# A nanobody against MsrA, one mutant at a time

We started with a nanobody modelled against the peptide methionine sulfoxide reductase MsrA. The structures, and the binding verdicts drawn from them, were computed rather than measured.

Here is the target: MKRIILLILSMMFSFSGFAKPSAKKGGPVSTEVSYLAGGCFWGMEDLIRKLPGIIDVKVGYMGGNVNNATYNIVKTGTSGHAETVKVTFDPSKLKYEDLLLFFFKVHDPTTENRQGNDIGTQYRSEIFYTSEEQKETAERVKARVDKSGAWGKPAVTKIEKAGQFWTAEEYHQDYLVKNPGGYTCHFIRPMTF

And here is the starting nanobody: QVQLQESGGGLVQAGGSLRLSCAASGRTFNIFNMAWFRQTPGKEREFVAAIFRVGGRTLYADSVKGRLTISRGNAKNTVSLQMNVLKPDDTAVYYCAAHTLEGGQQRVYWGQGTQVTVSS

Predicted complex (target, then binder):
């Protein structure tokens, strides 16, 4: 009797996970957050905001142990933080997998602690996941990119759990919209994975 | 190639209103945002407002929030800037800009500008 009751309670807790009611039935639009580091966040922000299904993009810092991170601290390359974009999107319009495939087209994922002419740990390739589903998808997409051979070398992209996102200073937000022709080393490569 | 033409500039008294328009022609289907910039003599061109193609989101400089409104016109290749409660500090040449993507590269096209003069 006690074992049967425990099994029923476990199954009842398992079935509560099937009730994701908000995304499908006329409720508010669901949102999902992805944290992506692919070099200078000005260029990453500008390209990612162009995808259909993007709600918002903020630039900032993640992955280090320095609290209250600022640009002046992070630009030294000693904070452990990466320049990171916080991507808020509608998963009914843009799949996380497709966001990641785009991420791998717009930056070089094969160089450790650099992106083009930007050298330092703050310019590394990294995916910060917010759930086990994101982790699993990131691992599959990275493996798919490697198998495609499109970059000619394996991706060195780190896949780590998201920590605190430190929003960068306001002048960094929407930088390339405010400063057209400003610095970027990011572009969309004609790659297939 | 994208060609941009501004119109609607002129002289207006402080507290008044103007509506600027910008028409885009040529290859326009890769335009991701349209924006307005302004420039006073001796200063760098400064951002005023943008409207994004995806989602129709808008962005404003802090100095113009609540007074200026960017919108798309009924014709899909136009953008407008409604300028209300104008101040002498809004006196500038106003430029339309189109942010495009050509061969995966970002590119910006500029109009010729239209003068806005706000008298006290």
């Amino acid at each position: 009797m006690k074992r049967i009751i425990l099994l029923i309670l476990s199954m009842m807790f398992s079935f509560s996970g099937f009730a994701k009611p908000s995304a499908k039935k006329g409720g508010p639009v669901s949102t999902e957050v992805s944290y992506l580091a692919g070099g200078c966040f000005w260029g990453m922000e500008d390209l990612i905001r162009k995808l259909p299904g993007i709600i918002d993009v903020k630039v900032g810092y993640m992955g280090g142990n320095v609290n209250n991170a600022t640009y002046n601290i992070v630009k030294t390359g000693t904070s452990g933080h990466a320049e990171t974009v916080k991507v808020t999107f509608d998963p009914s319009k843009l799949k996380y997998e497709d966001l990641l495939l785009f991420f791998f087209k717009v930056h070089d994922p094969t160089t450790e602690n650099r992106q083009g002419n930007d050298i330092g740990t703050q310019y590394r390739s990294e995916i910060f996941y917010t759930s086990e589903e994101q982790k699993e998808t990131a691992e599959r997409v990275k493996a798919r990119v490697d198998k495609s051979g499109a970059w000619g070398k394996p991706a060195v992209t780190k896949i780590e759990k998201a920590g605190q996102f430190w929003t960068a200073e306001e002048y960094h937000q929407d930088y390339l919209v405010k400063n057209p022709g400003g610095y970027t080393c990011h572009f969309i490569r004609p790659m297939t994975f | 190639q994208v060609q941009l033409q501004e119109s609607g500039g002129g002289l207006v008294q402080a507290g008044g209103s103007l509506r600027l328009s910008c028409a885009a022609s040529g290859r326009t289907f890769n335009i991701f945002n349209m924006a307005w910039f302004r420039q006073t003599p001796g200063k760098e061109r400064e951002f005023v407002a943008a409207i994004f193609r995806v989602g129709g989101r808008t962005l404003y400089a802090d100095s113009v929030k609540g007074r200026l409104t960017i919108s798309r016109g009924n014709a899909k290749n136009t953008v407008s800037l409604q300028m209300n409660v104008l101040k002498p500090d809004d006196t500038a040449v106003y430029y339309c800009a189109a942010h495009t993507l050509e061969g995966g590269q970002q590119r910006v096209y500029w109009g010729q500008g239209t003068q806005v003069t706000v008298s006290s």

Numbering runs sequentially along each chain, with no antibody scheme. The nanobody lay across two helical stretches of MsrA and their neighbouring loops. Its Phe32, in CDR1, rested on target Lys50, while in CDR2 its Phe52 met target Arg49 and Val177. CDR3 reached target Asp46, Leu47 and Phe187 and made a backbone hydrogen bond with Ile188. Framework aromatics covered target Lys178 and Pro180.

Each mutant was compared with the parent, meaning the best design so far.

## The CDR glutamines and phenylalanines

We evaluated Q106N, in CDR3, and the predicted verdict was strongly detrimental. The binder's Gln106 had hydrogen-bonded to target Asp46 and leaned against Leu47, whereas the mutant had no reliable pose. Asparagine offers the same amide one carbon shorter, so reach may have been the problem.

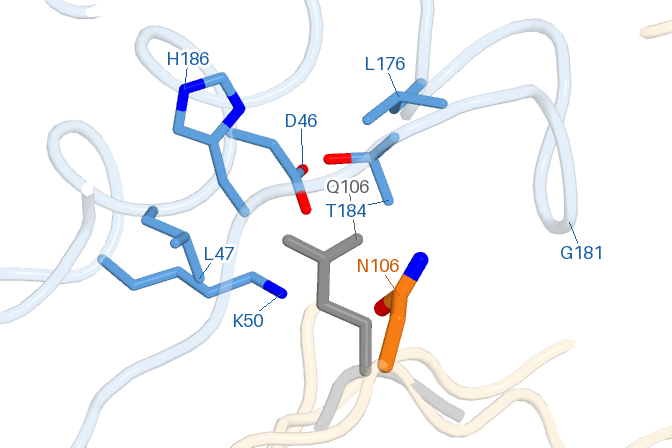
Q106N near target Asp46 and Leu47, with the old side chain gray, the new one orange and target residues blue. Each close-up shows one of several predicted models, with close polar atoms joined by dashes; the discussion ignores those that don't recur across predictions.

Pairing F52Y with Q106N greatly destabilized the modelled complex. The binder's Phe52 had lain against target Arg49 and Val177, but again no trustworthy arrangement emerged. Since Q106N did that alone, we learned little about the tyrosine.

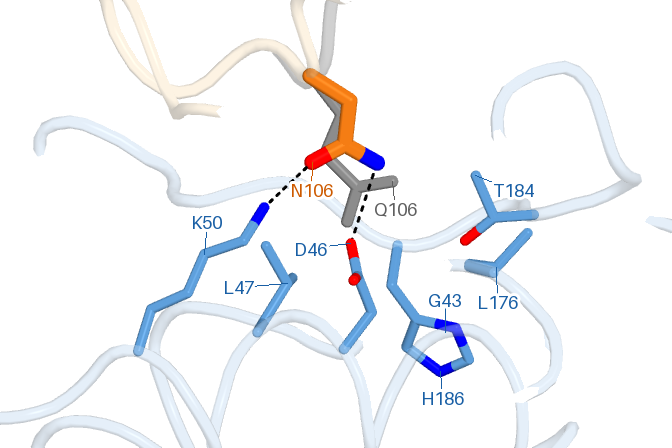
The Q106N change of the double mutant, beside target Asp46, Leu47 and Lys50.

F32I, in CDR1, was predicted to disfavor complex formation heavily. The ring had rested on target Lys50, and with isoleucine the nanobody could not be placed with confidence. A branched hydrocarbon may be a poorer neighbour for lysine than an aromatic face.

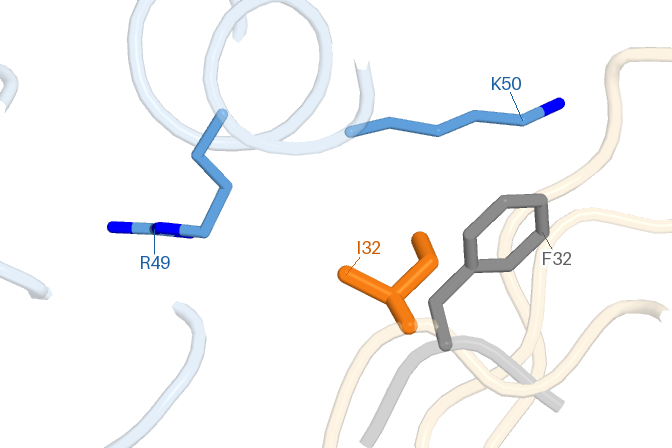
F32I beside target Arg49 and Lys50.

With Q105L, predicted binding weakened sharply. The binder's Gln105, in CDR3, had lain against target Phe187. Leucine would seem a natural partner for that ring, yet the pose became uncertain, which the contacts did not explain.

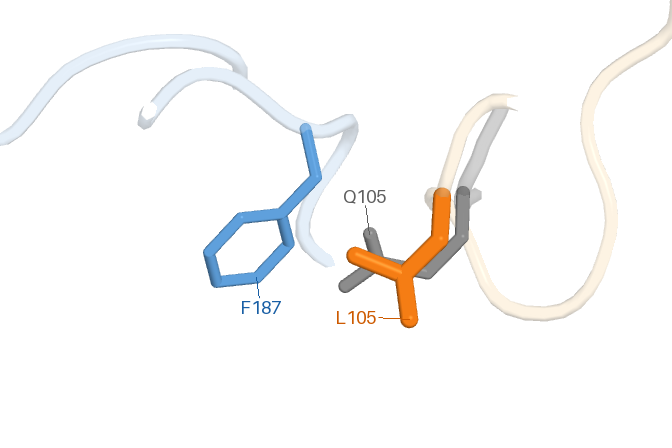
Q105L near target Phe187, with the mutant laid onto the parent's pose.

For F52A with R57L, both in CDR2, the computed verdict was severely detrimental, with no dependable pose. Alanine removed the ring facing target Arg49 and Val177, and leucine replaced an arginine that had only grazed target Arg49 and Asp56. We could not apportion the blame, and the starting design remained the parent.

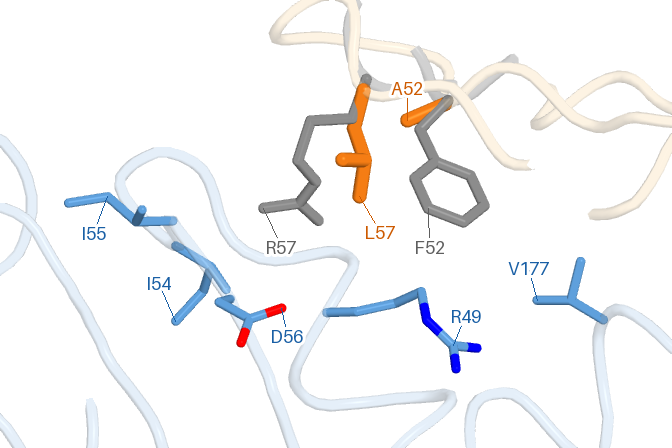
F52A and R57L near target Arg49, Asp56 and Val177, with the mutant laid onto the parent's pose.

## The target helix from Asp46 to Lys50

N33D, in CDR1, stabilized the predicted complex. The asparagine had merely brushed target Val177, but aspartate formed salt bridges with both Arg49 and Lys50. Nearby, the binder's Arg53 and His99 gained hydrogen bonds to Lys50, the former through that lysine's backbone, and its Leu101 met target Leu47. A negative charge beside two positive ones plausibly organized the whole patch. This mutant became the parent.

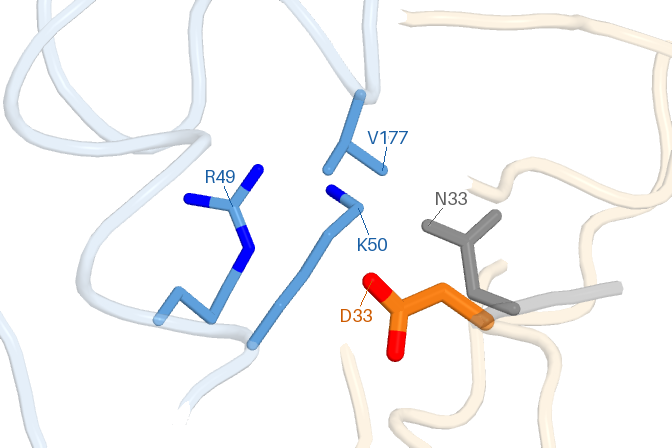
N33D with target Arg49, Lys50 and Val177.

Q106R favored complex formation in the prediction. Glutamine's hydrogen bond to target Asp46 became a salt bridge, and the arginine also hydrogen-bonded to the backbone of target Leu176 and Pro180 while lying against Leu176 and Thr184. Contacts with target Leu47 were lost, but this long side chain now tied two parts of the site together. We carried it forward with Asp33.

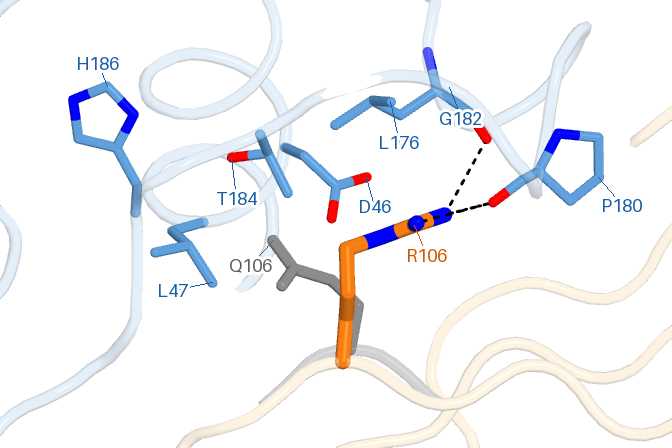
Q106R among target Asp46, Leu176, Pro180 and Thr184.

With R106L, modelled binding fell steeply. Leucine nestled against target Asp46, Leu47 and Lys50, and the binder's Leu101 regained its contact with Leu47. But the salt bridge and backbone hydrogen bonds were gone, and packing apparently could not replace them.

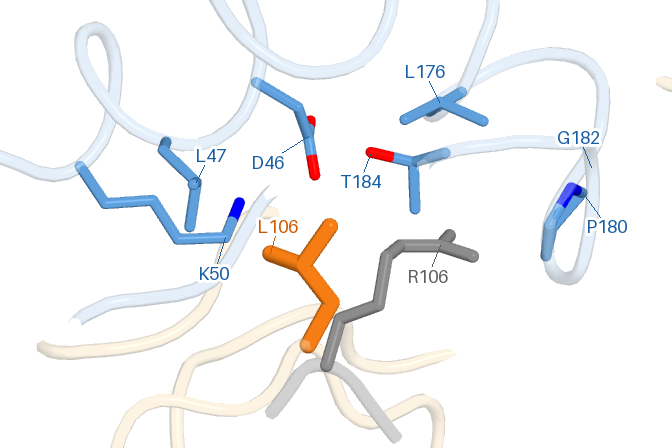
R106L among target Asp46, Leu47, Lys50 and Leu176.

## Around target Val177 and Pro180

For V108W, in CDR3, the computed verdict was essentially inconsequential. Valine had touched target Pro180, and tryptophan added Val177. Meanwhile the binder's Arg106 lost its hydrogen bond to target Leu176, and its Phe37 and Gln105 left target Lys178 and Phe187. Gains and losses seemed to cancel, so valine stayed.

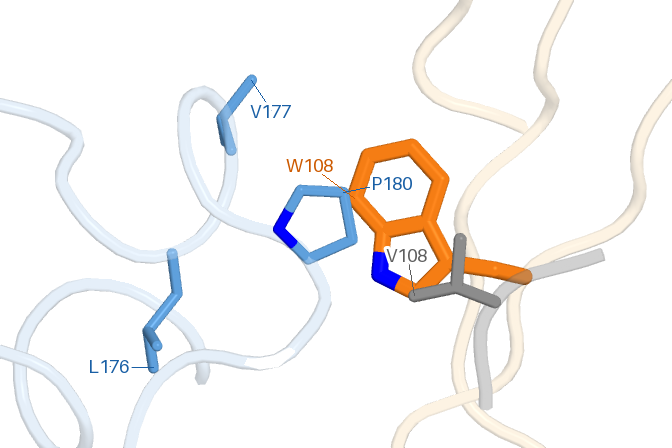
V108W beside target Leu176, Val177 and Pro180.

R106Y badly destabilized the predicted complex, leaving no credible pose. Tyrosine can donate a hydrogen bond, but its rigid, uncharged ring probably could not span from target Asp46 to the Leu176 and Pro180 backbone as arginine had.

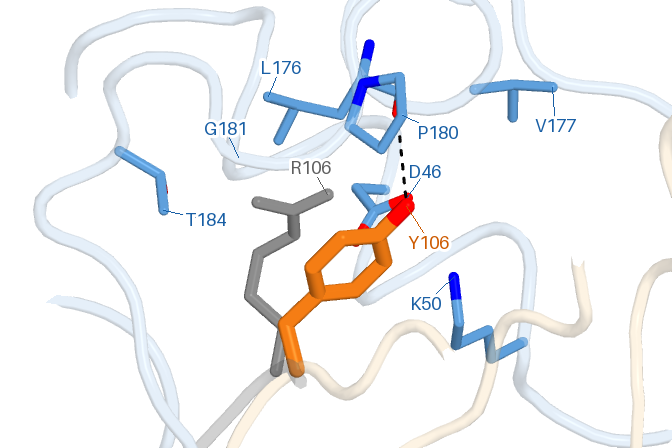
R106Y near target Asp46, Leu176 and Pro180.

F32E together with F52N was predicted to leave complex formation about unaffected. Glutamate still lay against target Lys50, while asparagine only skimmed Arg49, giving up the ring's contacts with Asp174 and Val177. The pose shifted: the binder's Leu59 reached Val177, and its Arg57 lost a salt bridge to Asp174. So the rings could be replaced together, perhaps because an acid suits this basic patch, though neither change was tested alone. We kept the parent.

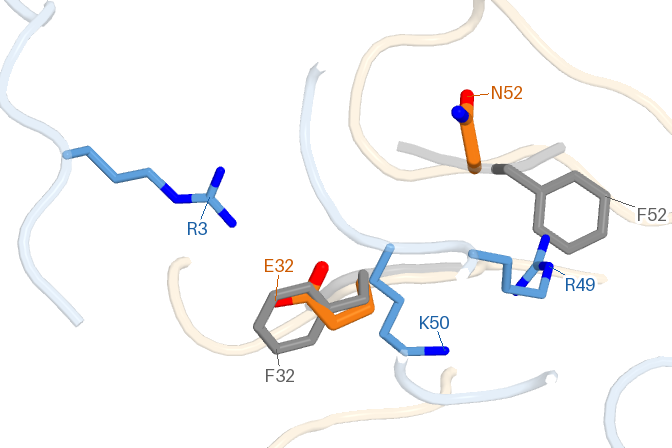
F32E and F52N near target Arg49 and Lys50, with the parent laid onto the new pose.

With A50W, in CDR2, expected binding weakened greatly. The binder's Ala50 had scarcely reached target Val177. Tryptophan pressed against it, but the binder's Phe52 lost both Val177 and Asp174, and its Asp62 came close to the like-charged target Glu170. The added bulk seems to have displaced useful neighbours.

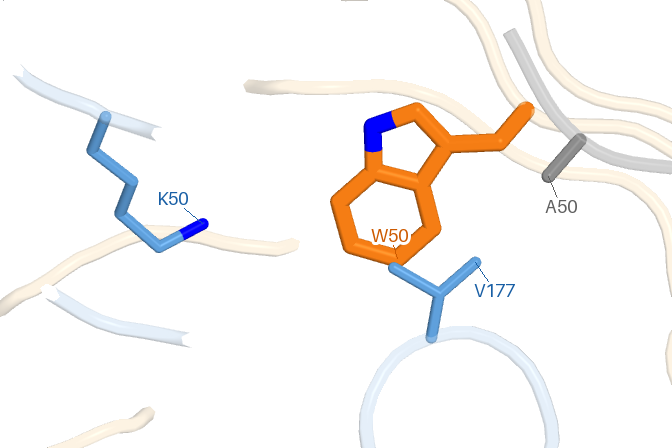
A50W beside target Val177 and Lys50.

We evaluated F52G, and the predicted effect was strongly detrimental. Glycine kept no steady hold where the ring had met target Arg49, Asp174 and Val177. The pose moved, bringing the binder's Arg53 near target Lys50, positive against positive. Asparagine had been tolerated here alongside Glu32, so the trouble may have been losing the side chain entirely with nothing to compensate.

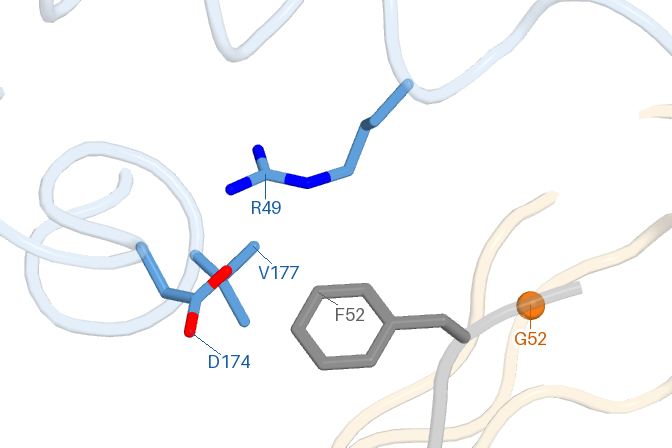
F52G with target Arg49, Asp174 and Val177.

## CDR3 near target Phe187

T100V with Q105I stabilized the modelled complex. Neither threonine nor valine at binder position 100 touched the target consistently, and Ile105 had less contact with target Phe187 than glutamine had. The binder's Arg106 also left target Thr184. The contacts therefore did not explain the gain, but both changes entered the parent.

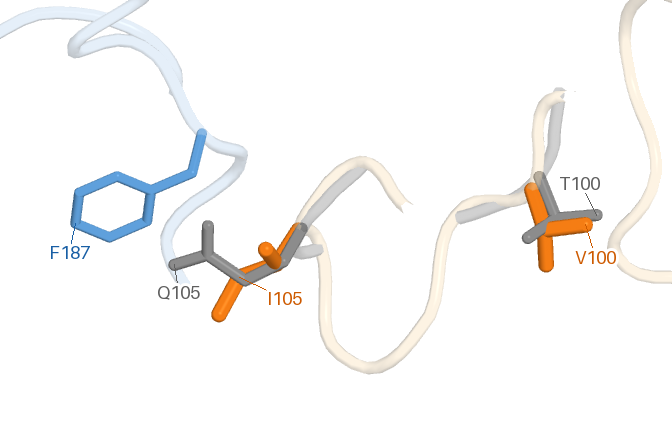
T100V and Q105I, with target Phe187.

I105Q was predicted to leave complex formation much as it was. Glutamine restored the fuller contact with target Phe187, to no evident benefit. Because this mutant retained Val100, it pointed to T100V as the likelier source of the preceding gain, perhaps through the shape of CDR3. The parent kept Ile105.

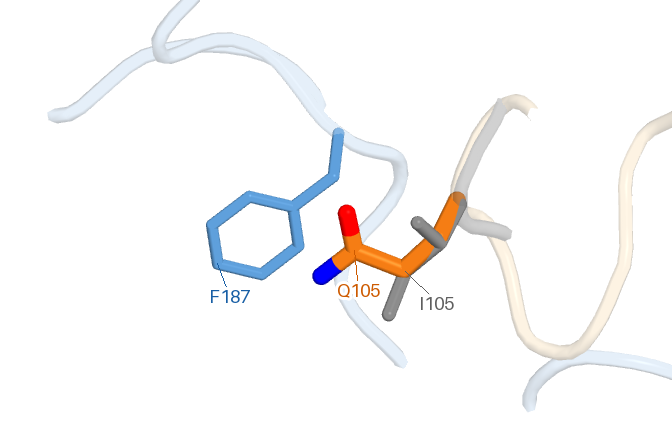
I105Q beside target Phe187, with the parent laid onto the new pose.

## The whole interface

The best design carried N33D, T100V, Q105I and Q106R. It had a confidently modelled interface and was predicted to bind far better than the start.

Here is its sequence: QVQLQESGGGLVQAGGSLRLSCAASGRTFNIFDMAWFRQTPGKEREFVAAIFRVGGRTLYADSVKGRLTISRGNAKNTVSLQMNVLKPDDTAVYYCAAHVLEGGIRRVYWGQGTQVTVSS

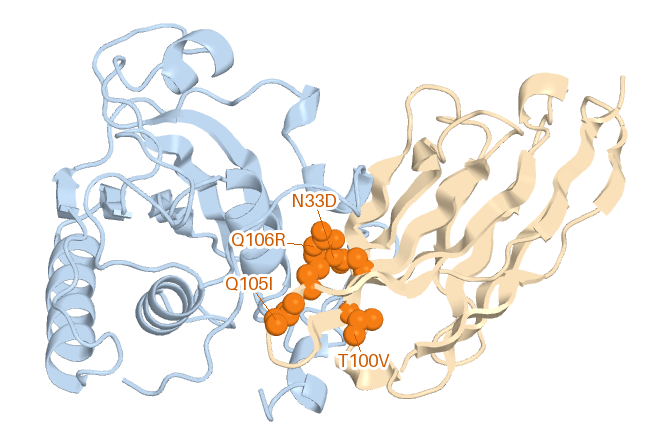
The final complex, with the target pale blue, the binder pale orange and the changed side chains as orange spheres.

So what did this target want? The predictions favored an acid at binder position 33, facing target Arg49 and Lys50, even with target Asp46 nearby. At 106 they favored a long, flexible hydrogen-bond donor, arginine above glutamine, and rejected asparagine, leucine and tyrosine. In the final model that arginine held target Leu176 and the Pro180 backbone, although its Asp46 salt bridge was no longer evident.

Around those positions, the binder's Phe32 and Phe52 covered the basic patch, its Arg57 paired with target Asp174, and its Phe37, Phe47, Val108 and Trp110 covered target Lys178 and Pro180. Its Gly104 held the Ile188 backbone. The predictions favored valine at 100 and accepted glutamine or isoleucine at 105, where leucine had fared badly in the starting design. They argued against isoleucine at 32, glycine at 52 and tryptophan at 50, and extra bulk at 108 bought nothing.